The target is a polymerase beta nucleotidyltransferase domain-containing protein from Pseudomonadota.

Target sequence: MKLQDKELALVQKILSEIVPHCEVWAFGSRVKGNPKPFSDLDLALVDNKPIPLDTRASLAEAFSESDLPWKVDLVDWHSISPEFQKIIRASYEVIQTPASSKPSR

Starting minibinder: SRHRRDAERIYGGFKDRMYQIRSIEEARQAYRDAAALLEARPPLSPAYELARERAEDFMEMVVDMLRALQ

The two are predicted to dock like this:
């Protein structure tokens, strides 16, 4: 995945604090493309049910307040067309699996 | 500013539209629509230009991914 290790760690920390039980997939140019320096990090929130709106707002706020140099774009898996889901499934990286113990990470 | 908010609304709308695409033709048309709207608004700030470039980059990536699957 095409970003710095410290940037990935910060993304994972924020995800584990706010949505520790959500599987999260990275896709897009940082996974399969030629990202530009300010290309978004595209994340799909993959869960059995859509993520509540207040939780989505908390995630967006946390990423917006971070020192990351690019936008983290969040999309709920259930809001994506089946055709685009197929595209994501062809090329993604899992950056968070649901926690099975305390969310310490 | 209003122009930065307008650019971000347009960018977000086209990204949402791309999440709903079902063909290369739909992706290319969404790309052309976004480019036309962004070009119709003169850039007033570096933030607006950055938002436009990010939108174009995302749309190109979606087209490439669709092409690779066909």

All structures and binding outcomes here come from computation rather than experiment.

What does A36E/M61E/V62I do to the starting binder, whose M61 rests on target G28 and S29, V62 on target F84, and A36 on no target residue?

Prediction: The round is damaging, so the start remains the reference, the best design so far. E61 hydrogen-bonds to the target's S29 backbone but sits near its D42, probably causing repulsion. I62 loses target F84.

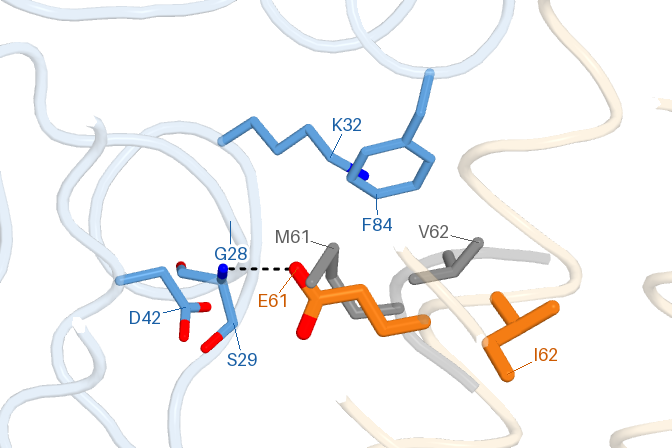
M61E/V62I near target G28, S29, D42 and F84, with old side chains gray, new ones orange and target residues blue. Throughout, dashed lines are the polar contacts of just the one model drawn; some don't hold up in repeat predictions, and the text doesn't count them.

What about G13E/M18A/L50A, where M18 grazes target F84, L50 grazes target F38 and G13 makes no lasting contact?

Prediction: These changes are advantageous and enter the reference. They add no contacts themselves, but binder D57 gains a salt bridge to target K36, while binder F58 and L69 reach target F84 and K86. The benefit may be indirect.

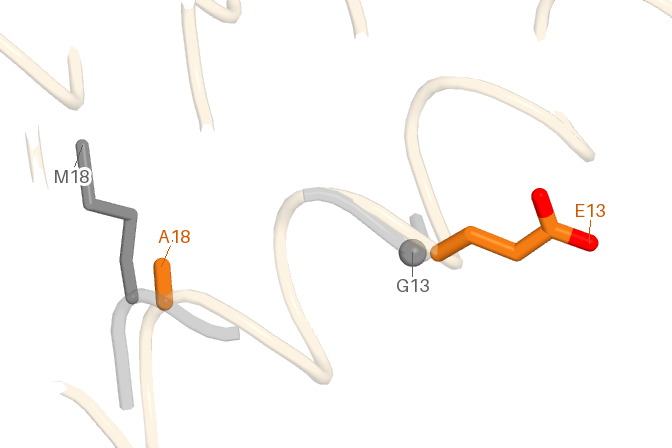
M18A/G13E, with no target residue close enough to draw.

How does Y19E/Q20R/E53L/R54P fare? Binder Y19 touches target F27, D73, V75, S81 and F84, Q20 bonds to target S79, E53 and R54 share target F38, and R54 also meets target D40 and K71.

Prediction: It is severely damaging, leaving no reliable binding pose. Glutamate may be repelled by target D73, and proline may distort helix 3.

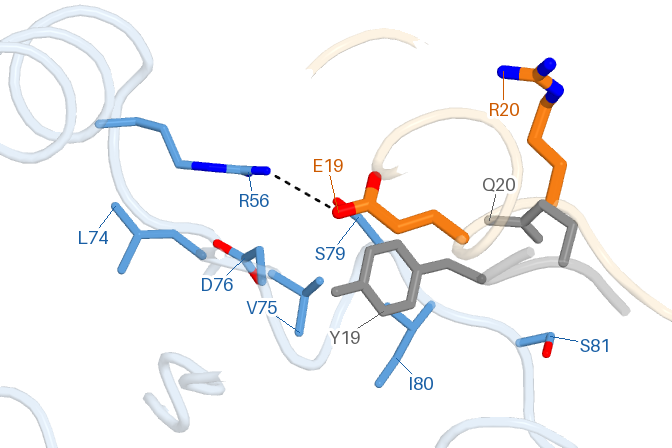
Y19E/Q20R near target V75, S79 and S81.

What follows from I21R/E53D/V62I, when I21 bonds to target S81, I21 and V62 flank target F84, and E53 touches target F38?

Prediction: The set is damaging. D53 and I62 keep their partners, and R21 its backbone bond, but R21 leaves target F84 and binder L69 leaves target K86. Reduced nonpolar packing may outweigh a new salt bridge from binder E60 to target K36.

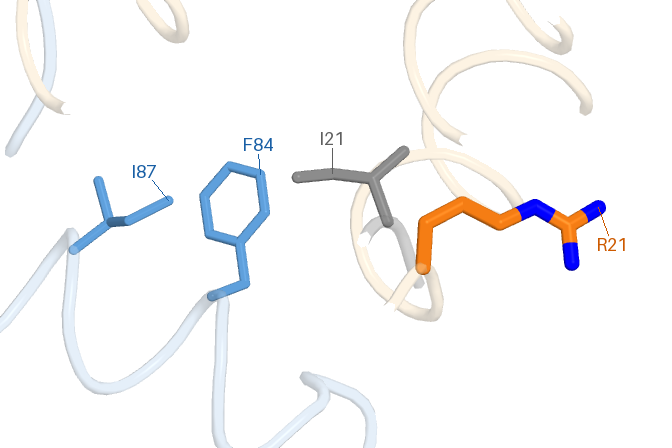
I21R near target F84 and I87.

And R54L/L66D, replacing an arginine paired with target D40 and a leucine lying against target I87?

Prediction: The pair is highly damaging, and no dependable complex emerges. Removing a salt bridge and placing charge beside a hydrophobic side chain could both contribute.

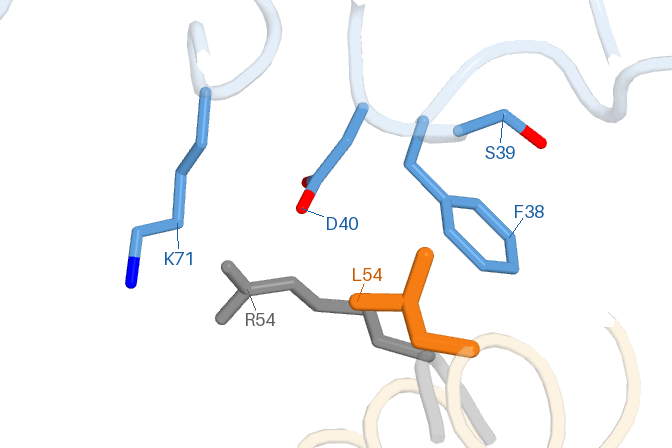
R54L near target F38, D40 and K71.

What happens with Y19F/R22D/M65F/L69F? Y19 hydrogen-bonds to target D73, R22 touches target E83, M65 and L69 share target I87, and L69 also meets target K86.

Prediction: This round is strongly damaging. F19 keeps its ring packing but loses target D73 and one bond to target S81. D22 lies against acidic target E83, while both helix 3 phenylalanines reach target A90. Lost bonds, repulsion or bulk may be responsible.

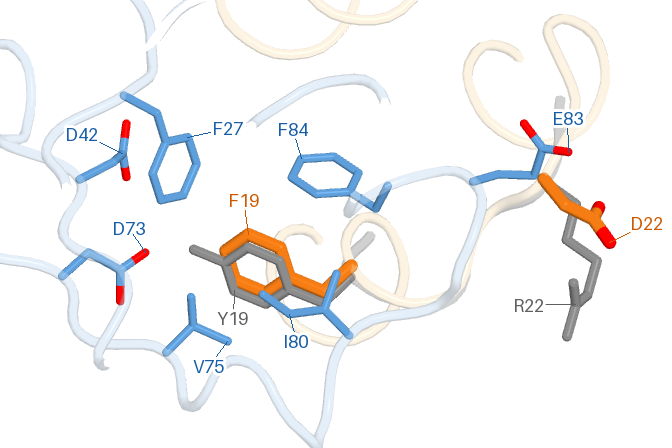
Y19F/R22D near target F27, D73 and E83.

Where does Y19K/E53M/M61Q lead, given Y19's seat among target F27, V75 and F84, E53's on target F38 and M61's on target G28?

Prediction: The combination is damaging. K19 forms a salt bridge with target D73, Q61 bonds to target S29 and M53 retains target F38. These gains apparently cannot offset K19 losing target F27 and binder I21 losing target F84.

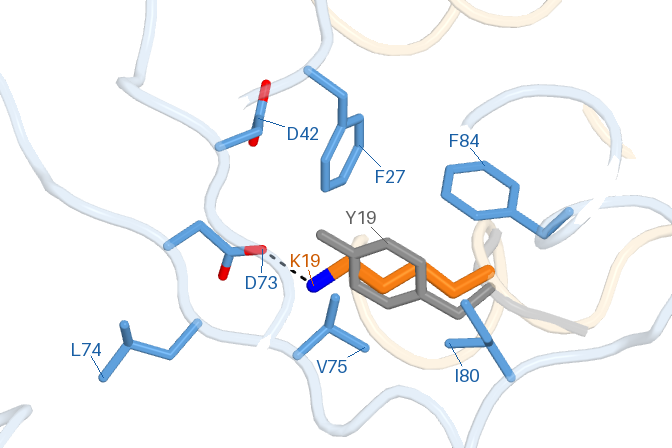
Y19K near target F27, D73 and V75.

How about E53P/M61S/M65L, at helix 3 positions touching target F38, G28 and I87, respectively?

Prediction: The effect is severely damaging. S61 shifts to target S29 and the others keep their partners, but binder D57 loses its salt bridge and R22 its contact. Proline may disturb the helix.

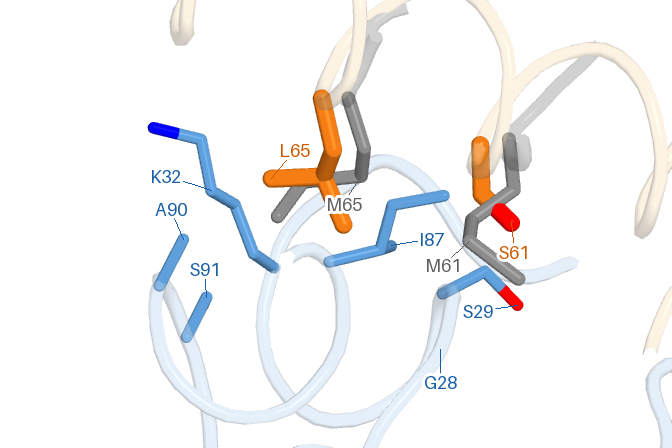
M61S/M65L near target G28, S29 and I87.

What comes of K15A/A18V/R54E/D57V? K15 pairs with target D40, D42 and D73, R54 with target D40 and D57 with target K36, while A18 skims target F84.

Prediction: It is highly damaging, with no settled pose. The likely cause is lost charge complementarity, including an acid placed beside target D40.

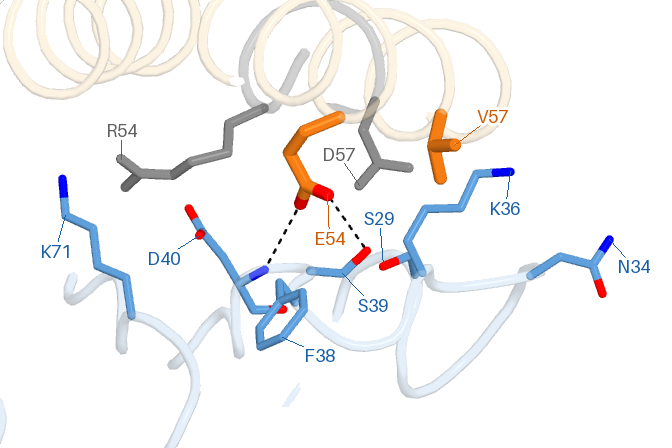
R54E/D57V near target K36, S39 and D40.

What if K15N/R54W replaces just the two basic residues facing those target aspartates?

Prediction: This too is strongly damaging. N15 manages only a hydrogen bond to target D73, and W54 merely brushes target F38 and S39. Neutral side chains seem poor partners for this acidic patch.

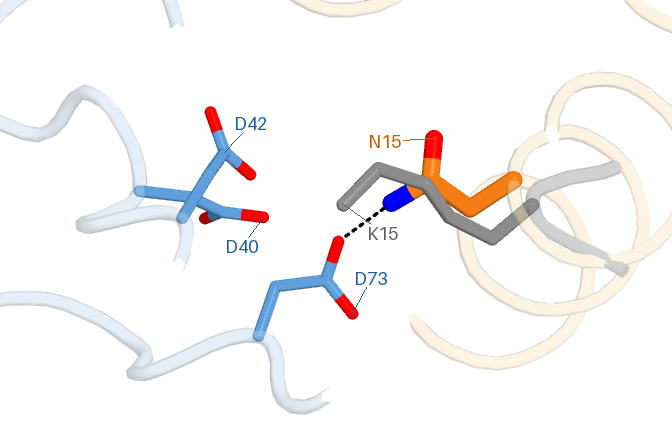
K15N near target D40, D42 and D73.

How does L44R/V62I/M65L/L66Y compare, with L44 off the interface, V62 on target F84, and M65 and L66 on target I87?

Prediction: The round is advantageous and becomes the reference. L65 nestles among target K32, I87, A90 and S91, I62 keeps target F84, Y66 grazes target E83, and R44 stays clear. Broader packing may help, though V62I and M65L also appear in damaging rounds, and no change is isolated.

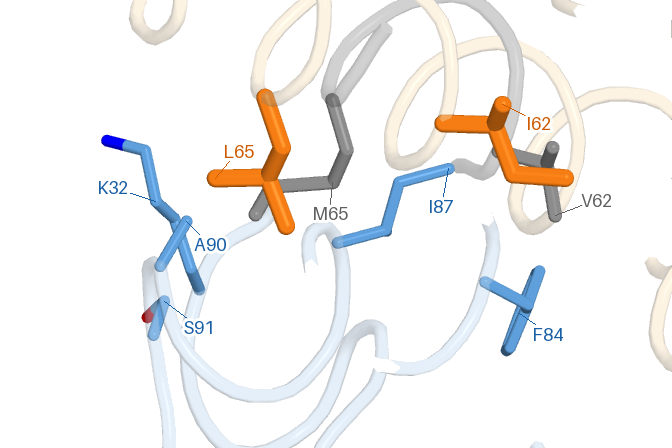
V62I/M65L near target K32, F84, I87 and A90.

What of K15N/A18R/I21L/F58S? K15 engages the target aspartates, A18 skims target F84, I21 meets target S81, E83 and F84, and F58 lies against target F27 and F84.

Prediction: Together they are severely damaging, and the binder cannot be placed reliably. Losing both salt bridges and aromatic packing is a plausible cause.

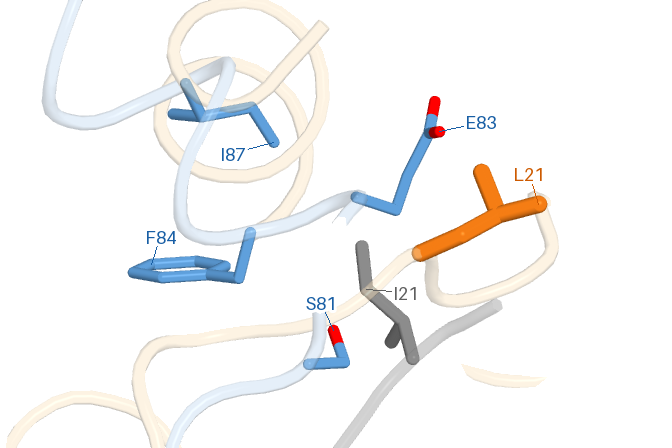
I21L laid onto the reference's pose, near target S81, E83 and F84.

What does E8M/Q20M/M61I bring, when E8 pairs with target K71, Q20 bonds to the target's S79 backbone and M61 covers target G28?

Prediction: The result is highly damaging, without a trustworthy pose. Methionine cannot reproduce those polar interactions, and branched isoleucine may fit poorly against the glycine.

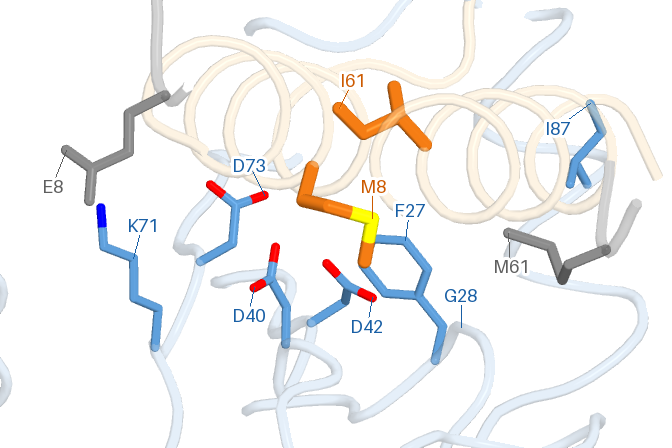
E8M/M61I laid onto the reference's pose, near target G28 and K71.

And E39R/Y66L, where E39 has no stable target partner and Y66 only brushes target E83?

Prediction: The pair is damaging. L66 regains target I87 and R39 stays off the interface, so the contacts do not explain the result.

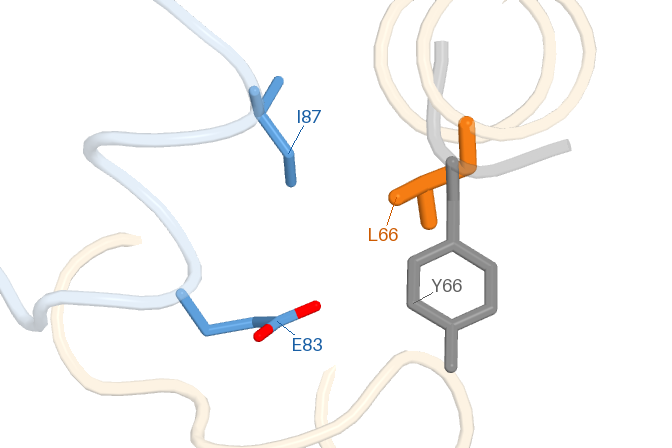
Y66L near target E83 and I87.

How does A18F/R54D/F58E/L69D turn out? A18 grazes target F84, R54 pairs with target D40, F58 meets target F27 and F84, and L69 touches target K86 and A90.

Prediction: It is strongly damaging, yielding no convincing pose. The added acids probably repel the target's aspartates and strip away hydrophobic contact.

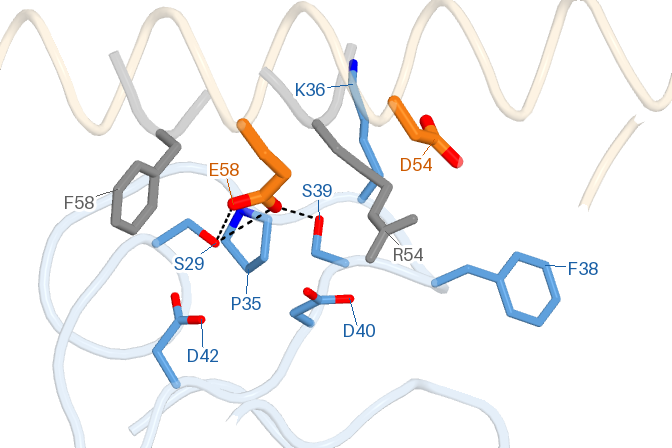
R54D/F58E near target F38, D40 and D42.

What about S23P/R54L/L65K, with S23 skimming target E83, R54 paired with target D40, and L65 among target K32, I87, A90 and S91?

Prediction: These changes are severely damaging, leaving the placement uncertain. A salt bridge is again removed, and K65 may be repelled by target K32.

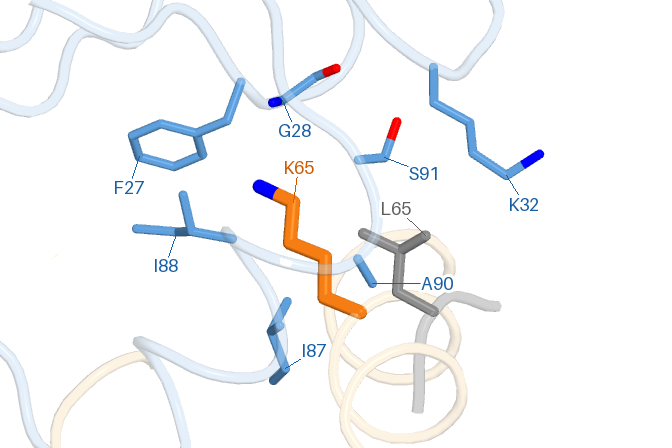
L65K laid onto the reference's pose, near target K32, I87 and A90.

What results from S23N/E53Y/F58W, when S23 brushes target E83, E53 brushes target K36 and F38, and F58 rests on target F27 and F84?

Prediction: The round is tolerated, about level with the reference, which stays. Y53 settles on target F38, W58 trades target F27 for a hydrogen bond to target D42, and N23 remains peripheral. Gains and losses may cancel.

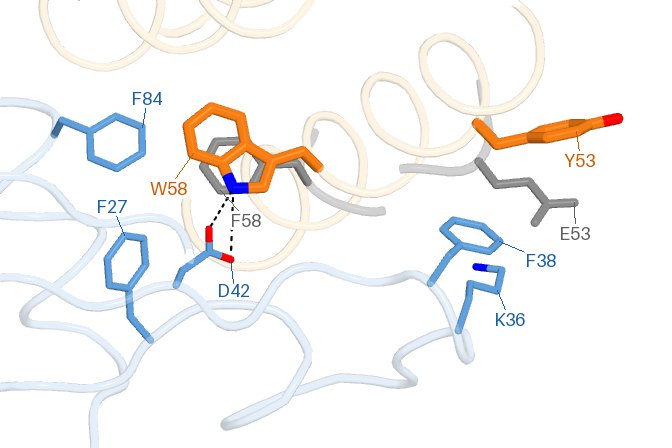
E53Y/F58W near target F27, F38, D42 and F84.

How does E53W/L65T fare, given E53's light touch on target K36 and F38, and L65's broad contact around target I87?

Prediction: The pair is advantageous and is carried forward. W53 lies against target F38, T65 keeps only target I87, and binder F58 adds target D42. Aromatic packing may supply the gain, though neither change is tested alone.

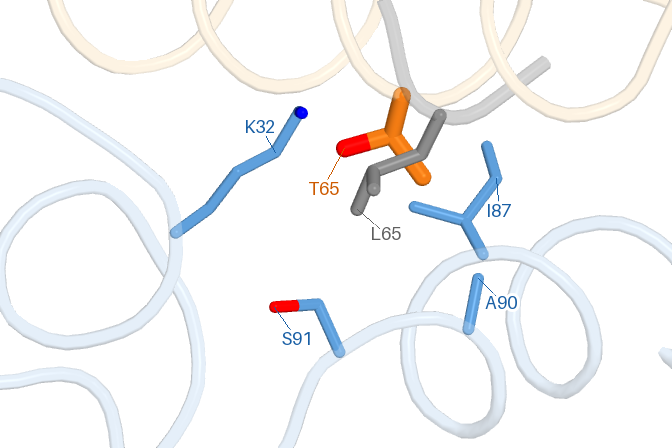
L65T near target K32, I87, A90 and S91.

The best design overall, predicted to be far better than the start, carries G13E/M18A/L44R/L50A/E53W/V62I/M65T/L66Y.

Final sequence: SRHRRDAERIYGEFKDRAYQIRSIEEARQAYRDAAALLEARPPRSPAYEAARWRAEDFMEMIVDTYRALQ

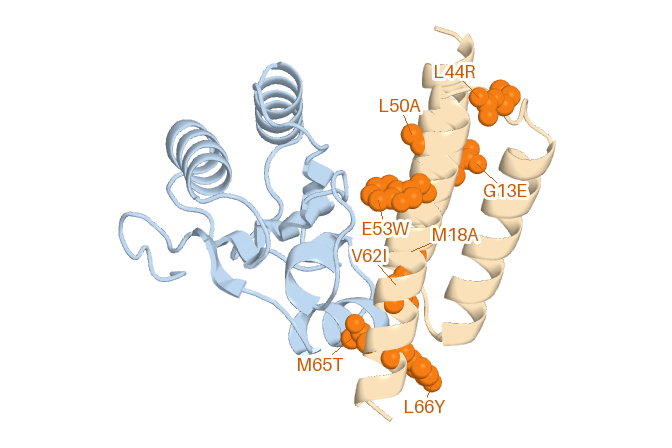
The final complex, target pale blue and binder pale orange, with side chains that differ from the start as orange spheres.

What does this target want from a binder?

The predictions favor complementary charges: binder K15 and R54 facing target D40, D42 and D73, and binder D57 facing target K36. Hydrogen bonds join binder Y11 to target D40, Q20 to target S79, and the Y19 and I21 backbones to target S81.

They also favor hydrophobic packing, with binder Y19, I21, F58 and I62 surrounding target F84, flexible M61 over target G28, and L69 on target A90. An aromatic at binder position 53 appears to suit target F38, while position 65 accepts leucine or threonine against target I87.

Although every round combines changes, the predictions argue against removing the positive charges at binder positions 15 and 54, putting proline in helix 3, or placing acids beside the target's aspartates or hydrophobic surface.